Mutating a minibinder against an archaeal nucleotidyltransferase domain protein

The starting design is an 88-residue helical minibinder, and its target is a nucleotidyltransferase domain protein from Methanomassiliicoccaceae.

Target sequence: MPSAKKKIYSIGELKEIVAPVAERYGVAKVYLFGSVARGDYDENSDYDFCIEPGRIQDLLALSGFFQDLRYAVGREIDLVDTKSLKPDFLNAVLSEGVIVYEE

Starting design: MTRYEMLREFIRELIEALRKAPPEETLGVIEFAEKQLQPAIKHQGFDRETVAALERAIREIRRPPHTAERVIRILQRLIEAVARIDAQ

Co-folded model of the target and the binder:
């Protein structure tokens, strides 16, 4: 079961937490975006992650990554891949997001 | 491929994940499916009618019973709704 909601981690801490999960699933890259990346989050904020899937080939595998990442960060997350974003929003994520994992 | 076709294909992939899920993973995949519809609302810039269809599907998925069969039917109806909106 997920543990109680944890405080928002720093970017450096997130990099350490995300890496083993991303490596386990073969994800190519993880971006953090949204309020946490901007620094304007509050105690109720979720993490927003965008990924380049790498070796993840279907949504069953992506569901596994989602569950493990959510458990590892101790909070609710949004998770999208780069292919699912409207181009102007994708450009914002790629230009303004923070890379927290890269293989 | 259009955004509406991409959305329908994504929903078909969610259905496939539900069909393939082992019994012990079914609830997790249902929760994942419900959660994945939210980014489509937030980040894709769909029209109000498509957003309303997505929000309705999310509300229906949240209601028990939480079975793969029921959620698949909800997602199939969502595909049909998106197809109708796209055809307008």
């Amino acid at each position: 079961m997920p543990s109680a909601k944890k405080k928002i981690y720093s970017i450096g801490e997130l990099k350490e937490i995300v890496a083993p999960v991303a490596e386990r699933y073969g994800v190519a890259k993880v971006y953090l975006f949204g309020s946490v990346a901007r620094g304007d989050y509050d105690e109720n904020s979720d993490y927003d992650f965008c990924i380049e899937p790498g070796r993840i080939q279907d949504l069953l595998a992506l569901s596994g990554f989602f569950q493990d990442l959510r458990y590892a960060v101790g909070r609710e997350i949004d998770l999208v891949d780069t292919k699912s974003l409207k181009p102007d929003f994708l450009n914002a994520v790629l230009s303004e997001g923070v890379i927290v994992y890269e293989e | 491929m259009t955004r509406y076709e991409m959305l329908r294909e994504f929903i078909r992939e969610l259905i496939e994940a539900l069909r393939k899920a082992p019994p012990e993973e079914t609830l997790g995949v249902i929760e994942f499916a419900e959660k994945q519809l939210q980014p489509a609302i937030k980040h894709q810039g769909f029209d109000r009618e498509t957003v309303a269809a997505l929000e309705r599907a999310i509300r229906e998925i949240r209601r028990p019973p939480h079975t793969a069969e029921r959620v698949i039917r909800i997602l199939q109806r969502l595909i049909e709704a998106v197809a109708r909106i796209d055809a307008q």

The binder's first helix gathers around target L59 and L60. Its second helix runs past target L62, S63 and F66 toward V80 and F89, forming salt bridges with target R70, E76 and D78 along the way. All structures and binding changes here are computed predictions, not experimental observations.

Each round mutates the template, meaning the best design so far, and is compared with it. Mutations always refer to binder residues.

Round 1 makes A17Y in the first helix, where the alanine rests against target L59 and L60. Which is predicted to bind more strongly, variant or template?

Result: The template, by a wide margin. The tyrosine variant has no reliable modelled placement on the target. Alanine probably fits a gap too tight for an aromatic ring.

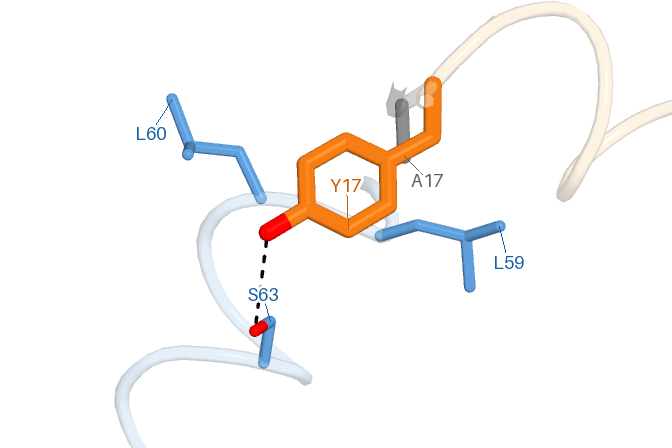
A17Y beside target L59, L60 and S63, with the old side chain in gray, the new one in orange and target residues in blue. Each close-up shows one of several predicted models, with close polar atoms joined by dashes; a bond that most other predictions lack is treated as absent in the text.

Round 2 makes A21E, at a loop alanine that grazes target L60. Is predicted binding better, or not?

Result: It is much worse, and the model cannot settle on a bound arrangement. A larger, charged side chain may be hard to accommodate beside the leucine, or may disturb the loop.

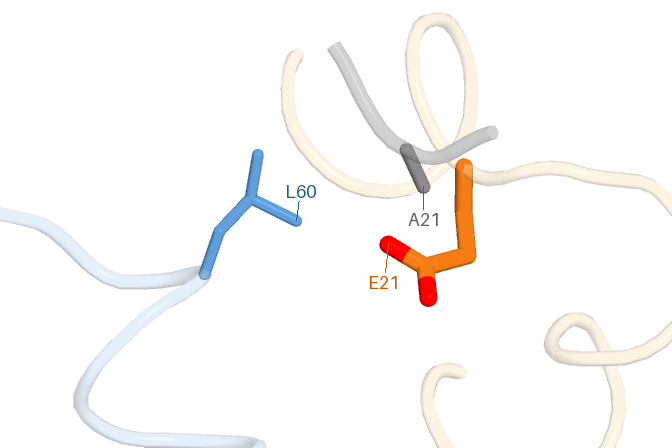
A21E with target L60.

Round 3 makes F32W in the second helix, where the phenylalanine lies against target L62, S63 and F66. How does the variant fare?

Result: Far worse in the prediction, with no dependable docking. Tryptophan keeps the aromatic character, so its greater bulk and different shape are the likely trouble.

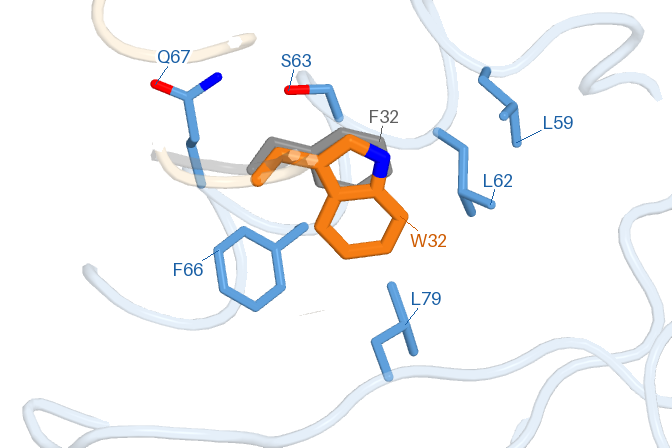
F32W among target L59, L62, S63, F66, Q67 and L79.

Round 4 makes V29L+F32L. Binder V29 lightly brushes target L60 and S63, next to the patch that F32 covers. What is the expected effect on binding?

Result: The variant falls far below the template, and its position on the target becomes uncertain. Leucine might crowd position 29 or fill the space at 32 poorly, but the two effects cannot be separated.

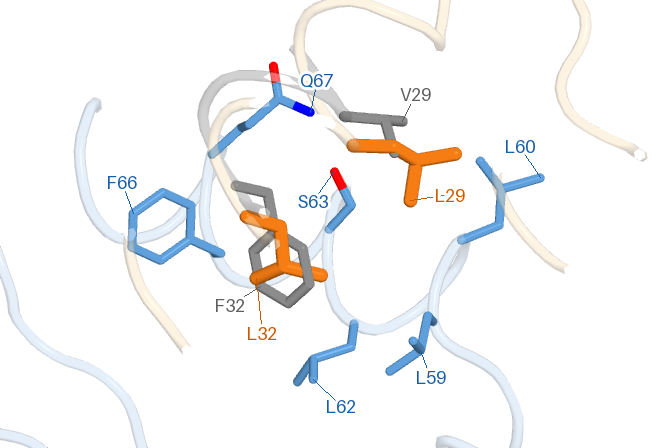
V29L+F32L with target L59, L60, L62, S63, F66 and Q67.

Round 5 makes A17K+F32W, replacing the alanine against target L59 and L60 and the ring against target L62, S63 and F66. Does the model favor variant or template?

Result: The template, overwhelmingly. No trustworthy complex emerges. F32W alone already does this, so the round says little about lysine at 17.

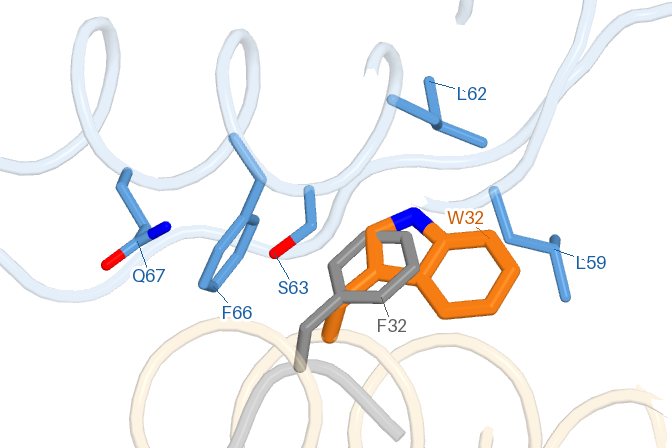
F32W with target L59, L62, S63, F66 and Q67.

Round 6 makes F10Y, at a first-helix ring that leans on target L59. Does predicted binding improve?

Result: Yes, and F10Y enters the template. Tyrosine keeps the contact with target L59 and gains no clear new partner, so the contacts do not explain the improvement.

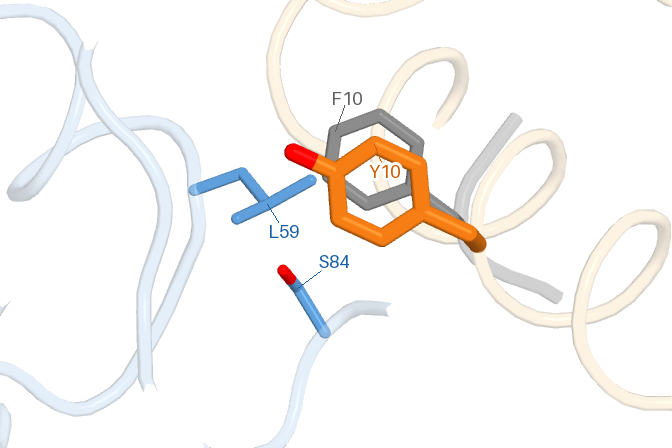
F10Y with target L59 and S84.

Round 7 makes E13Y+F32W. Binder E13 lies alongside target L59, while F32 meets target L62, S63 and F66. How does this pair fare?

Result: Much worse, with no convincing predicted binding mode. The tryptophan could again account for the whole loss, leaving the effect of E13Y unknown.

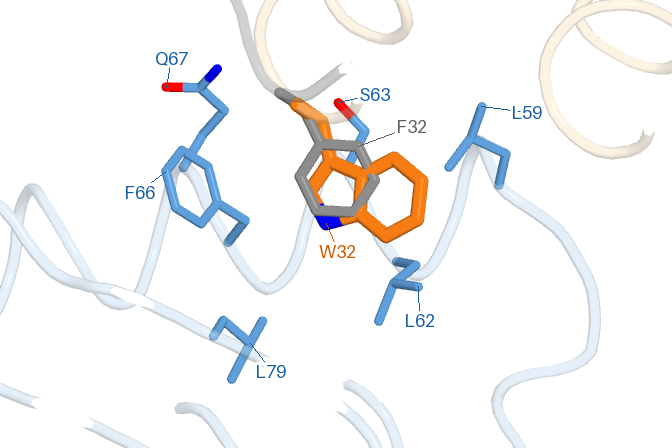
F32W surrounded by target L59, L62, S63, F66, Q67 and L79.

Round 8 makes H43Y at the end of the second helix. In the current template, the histidine only skims target K86. How is binding expected to respond?

Result: The variant outperforms the template, and H43Y is carried forward. The tyrosine ring nestles against target F33, V80 and F89, and the residue hydrogen bonds to target D48 and D78. Tyrosine seems well suited to a hydrophobic hollow bordered by acids, offering a ring to one and a hydroxyl to the other.

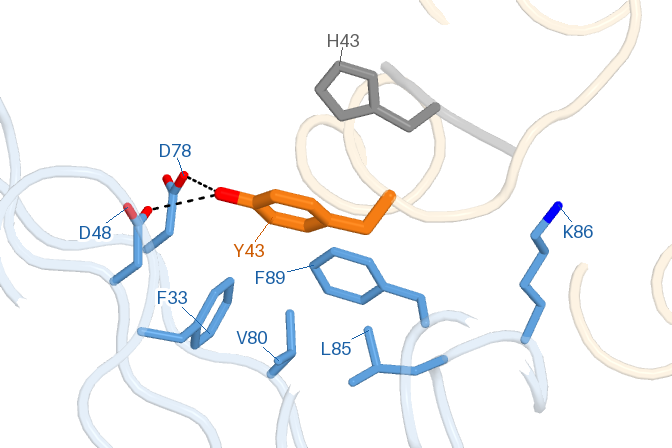
H43Y with target F33, D48, D78, V80, L85, K86 and F89.

Round 9 makes E25K+Q36K in the second helix. Binder E25 just reaches target L60, and Q36 hydrogen bonds to the backbone of target L79. Which design has the stronger predicted binding?

Result: The template, by far. Binder K25 finds no lasting partner, while K36 keeps the backbone bond. These small contact changes do not explain so large a loss, and neither mutation can be singled out.

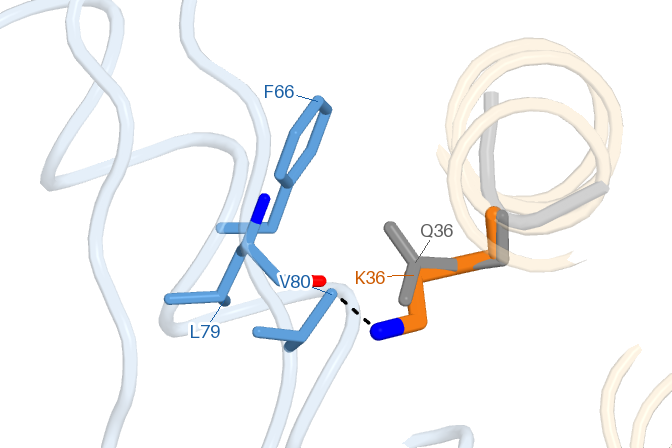
Q36K with target F66, L79 and V80.

Round 10 makes F32Y+Y43F. Binder F32 here touches target L59, L62, S63 and F66, and Y43 fills the hollow while bonding to target D48 and D78. Is modelled binding better afterward?

Result: No, it is far worse. Binder Y32 loses touch with target L59, and F43 keeps its hydrophobic neighbors but loses the hydrogen bonds. Adding a hydroxyl in a greasy site, removing one beside the acids, or both could be responsible.

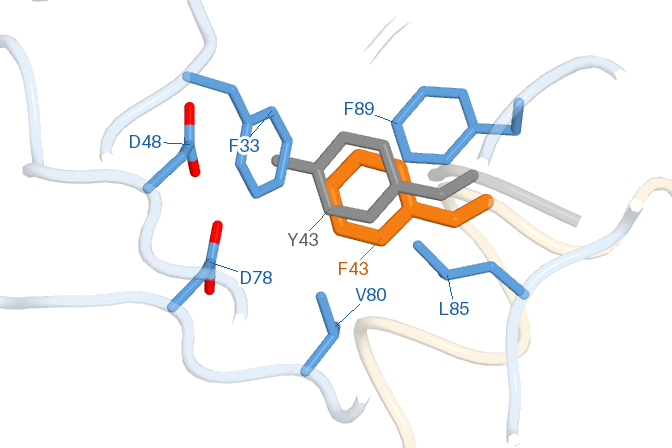
Y43F with target F33, D48, D78, V80, L85 and F89.

Round 11 makes K35M in the second helix, where the lysine lies across target F66 and forms a salt bridge with target E76. How does the variant compare?

Result: It fares about equally in the model, so the template stays. Methionine gives up the salt bridge but touches target F66, D78 and L79, and binder E31 no longer sits near the like-charged target E76. The gains and losses may cancel.

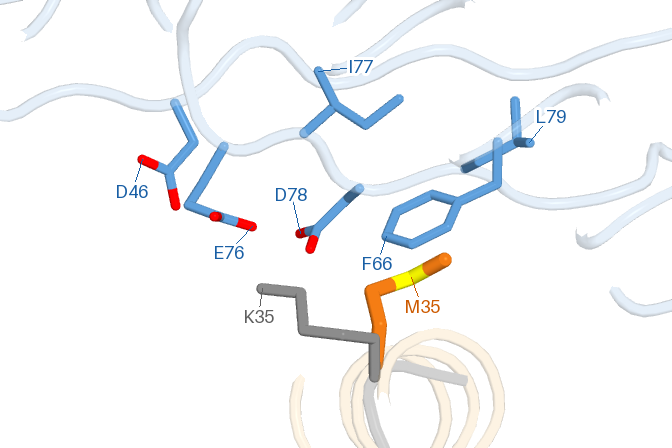
K35M with target D46, F66, E76, I77, D78 and L79.

Round 12 makes E49P in the third helix, at a residue with no regular contact with the target. What effect is predicted?

Result: The variant roughly matches the template and is not kept. Proline makes no contact either. It often disrupts helices, but may be tolerated this near the start of one.

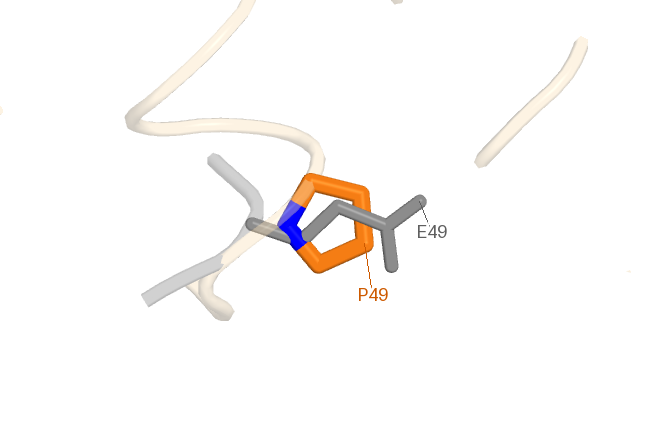
E49P, with no target residue close enough to be drawn.

Round 13 makes E25R+P39A in the second helix. Binder E25 grazes target L60, and P39 sits on target V80. Which is expected to bind more strongly, variant or template?

Result: The variant, and both mutations join the template. Arginine lies along target L60 and hydrogen bonds to its backbone and to target S63, while alanine keeps only a faint touch on target V80. Elsewhere, binder K35 gains a salt bridge with target D78 and a bond to the backbone of target I77, and binder Y43 forms a backbone bond with target K86. Arginine's reach may help, as may removing a proline from the helix, but neither is tested alone.

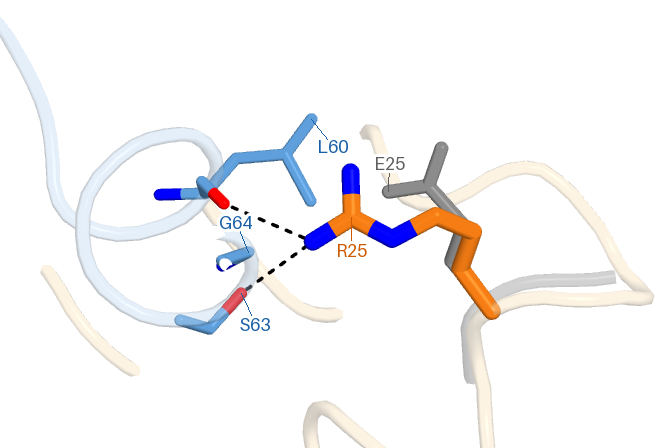
E25R with target L60, S63 and G64.

Round 14 makes R3D in the first helix, where the arginine has no persistent target partner. Is predicted binding better, or not?

Result: It is essentially unchanged, and the template stands. Aspartate forms a salt bridge with target K86, whose backbone-level hydrogen bonding is also rearranged, with binder Q44 replacing Y43 as its partner. Binder Q44 also loses some contact with target S84. An ion pair at the rim may add little because water competes for both charges.

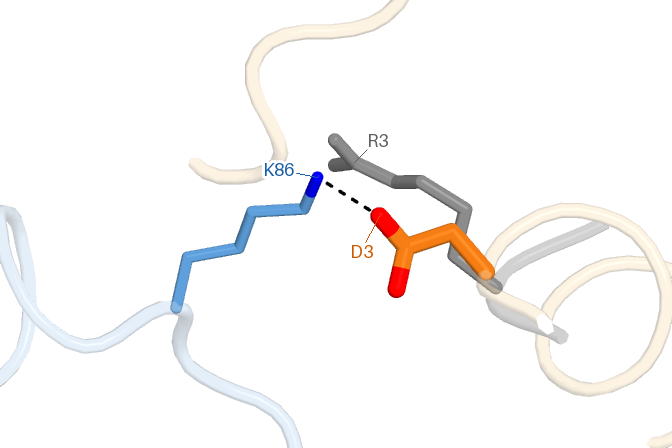
R3D with target K86.

Round 15 makes E80A in the fourth helix, at a glutamate that stays clear of the target. How does this variant fare?

Result: About equally in the prediction, and it is not adopted. Alanine is also out of contact, which probably explains the lack of effect.

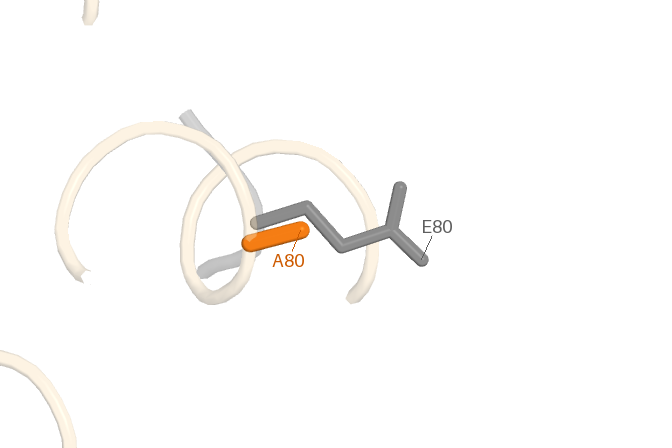
E80A, with no target residue near enough to appear.

Round 16 makes A21L+E31L. Binder A21 brushes target L60, while E31 in the second helix hydrogen bonds to target Q67 and forms a salt bridge with target R70. What does the model make of this pair?

Result: It underperforms the template. Binder L21 still only brushes target L60, and L31 trades its polar bonds for nonpolar contact with target F66 and R70. Binder R25 also stops lying along target L60, and K35 loses its bond to target I77. The missing salt bridge is a plausible cause, though extra bulk at 21 may contribute.

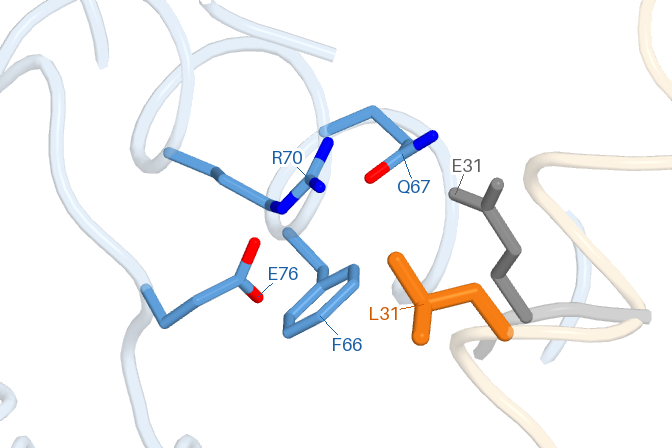
E31L with target F66, Q67, R70 and E76.

Round 17 makes R3D+V29T. Binder R3 has no steady partner, and V29 makes only glancing contact with target L60 and S63. Which ranks higher for predicted binding, variant or template?

Result: The variant, and both mutations are kept. Binder D3 pairs with target K86, and T29 hydrogen bonds to target S63 and Q67. Binder R25 leaves target L60 for a hydrogen bond with target Y25 and a salt bridge with target D68. Binder K35 gains a salt bridge with target D46, while K20 loses one with target D58. Since R3D alone is neutral on the same template, V29T probably drives the gain, supplying a hydroxyl to polar neighbors at nearly the size of valine.

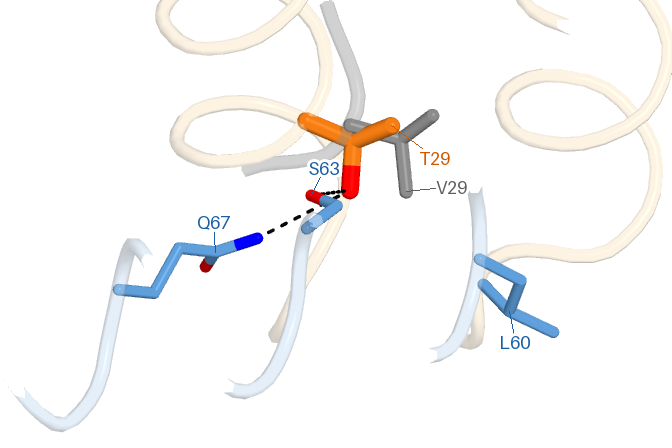
V29T with target L60, S63 and Q67.

The best design overall carries R3D+F10Y+E25R+V29T+P39A+H43Y. It is predicted to bind far better than the starting design, and its interface is modelled with confidence.

Final design: MTDYEMLREYIRELIEALRKAPPERTLGTIEFAEKQLQAAIKYQGFDRETVAALERAIREIRRPPHTAERVIRILQRLIEAVARIDAQ

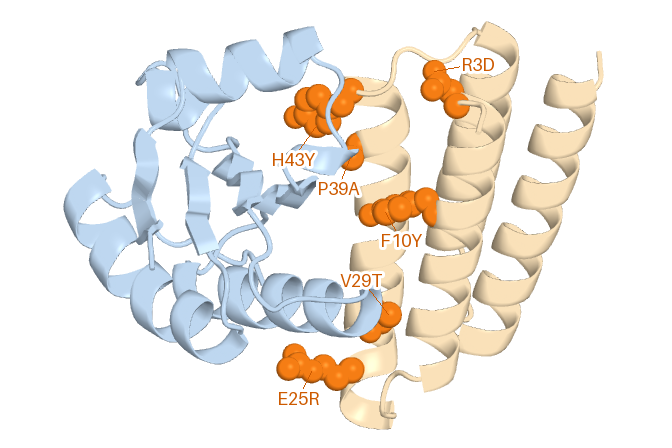
The whole final complex, with the target in pale blue, the binder in pale orange and the side chains that differ from the start as orange spheres.

The predictions favor a binder that closely fits three hydrophobic areas of this target. Target L59 and L60 are covered by binder Y10, E13, L14 and A17, with tyrosine preferred to phenylalanine at 10 and a small side chain favored at 17. The patch of target L62, S63 and F66 suits phenylalanine at binder 32. The hollow at target F33, V80, L85 and F89 suits tyrosine at binder 43, although its hydrogen bonds to the nearby acids are not evident in the final model.

Around these areas, the predictions favor matching polar groups: a small hydroxyl-bearing residue at binder 29 for target S63 and Q67, an acid at 31 for target R70, and arginine at 25, which arrives together with alanine at 39. Binder K35 and K42 meet the acidic cluster of target D46, E76 and D78, though methionine does about as well at 35. The added salt bridge at binder 3 and the changes at the distant positions 49 and 80 bring no predicted gain alone.

The clearest things to avoid are tyrosine at binder 17, glutamate at 21 and tryptophan at 32. Leucine or tyrosine at 32 and the E25K+Q36K pair also warrant caution, though these large predicted losses come only from combined mutations.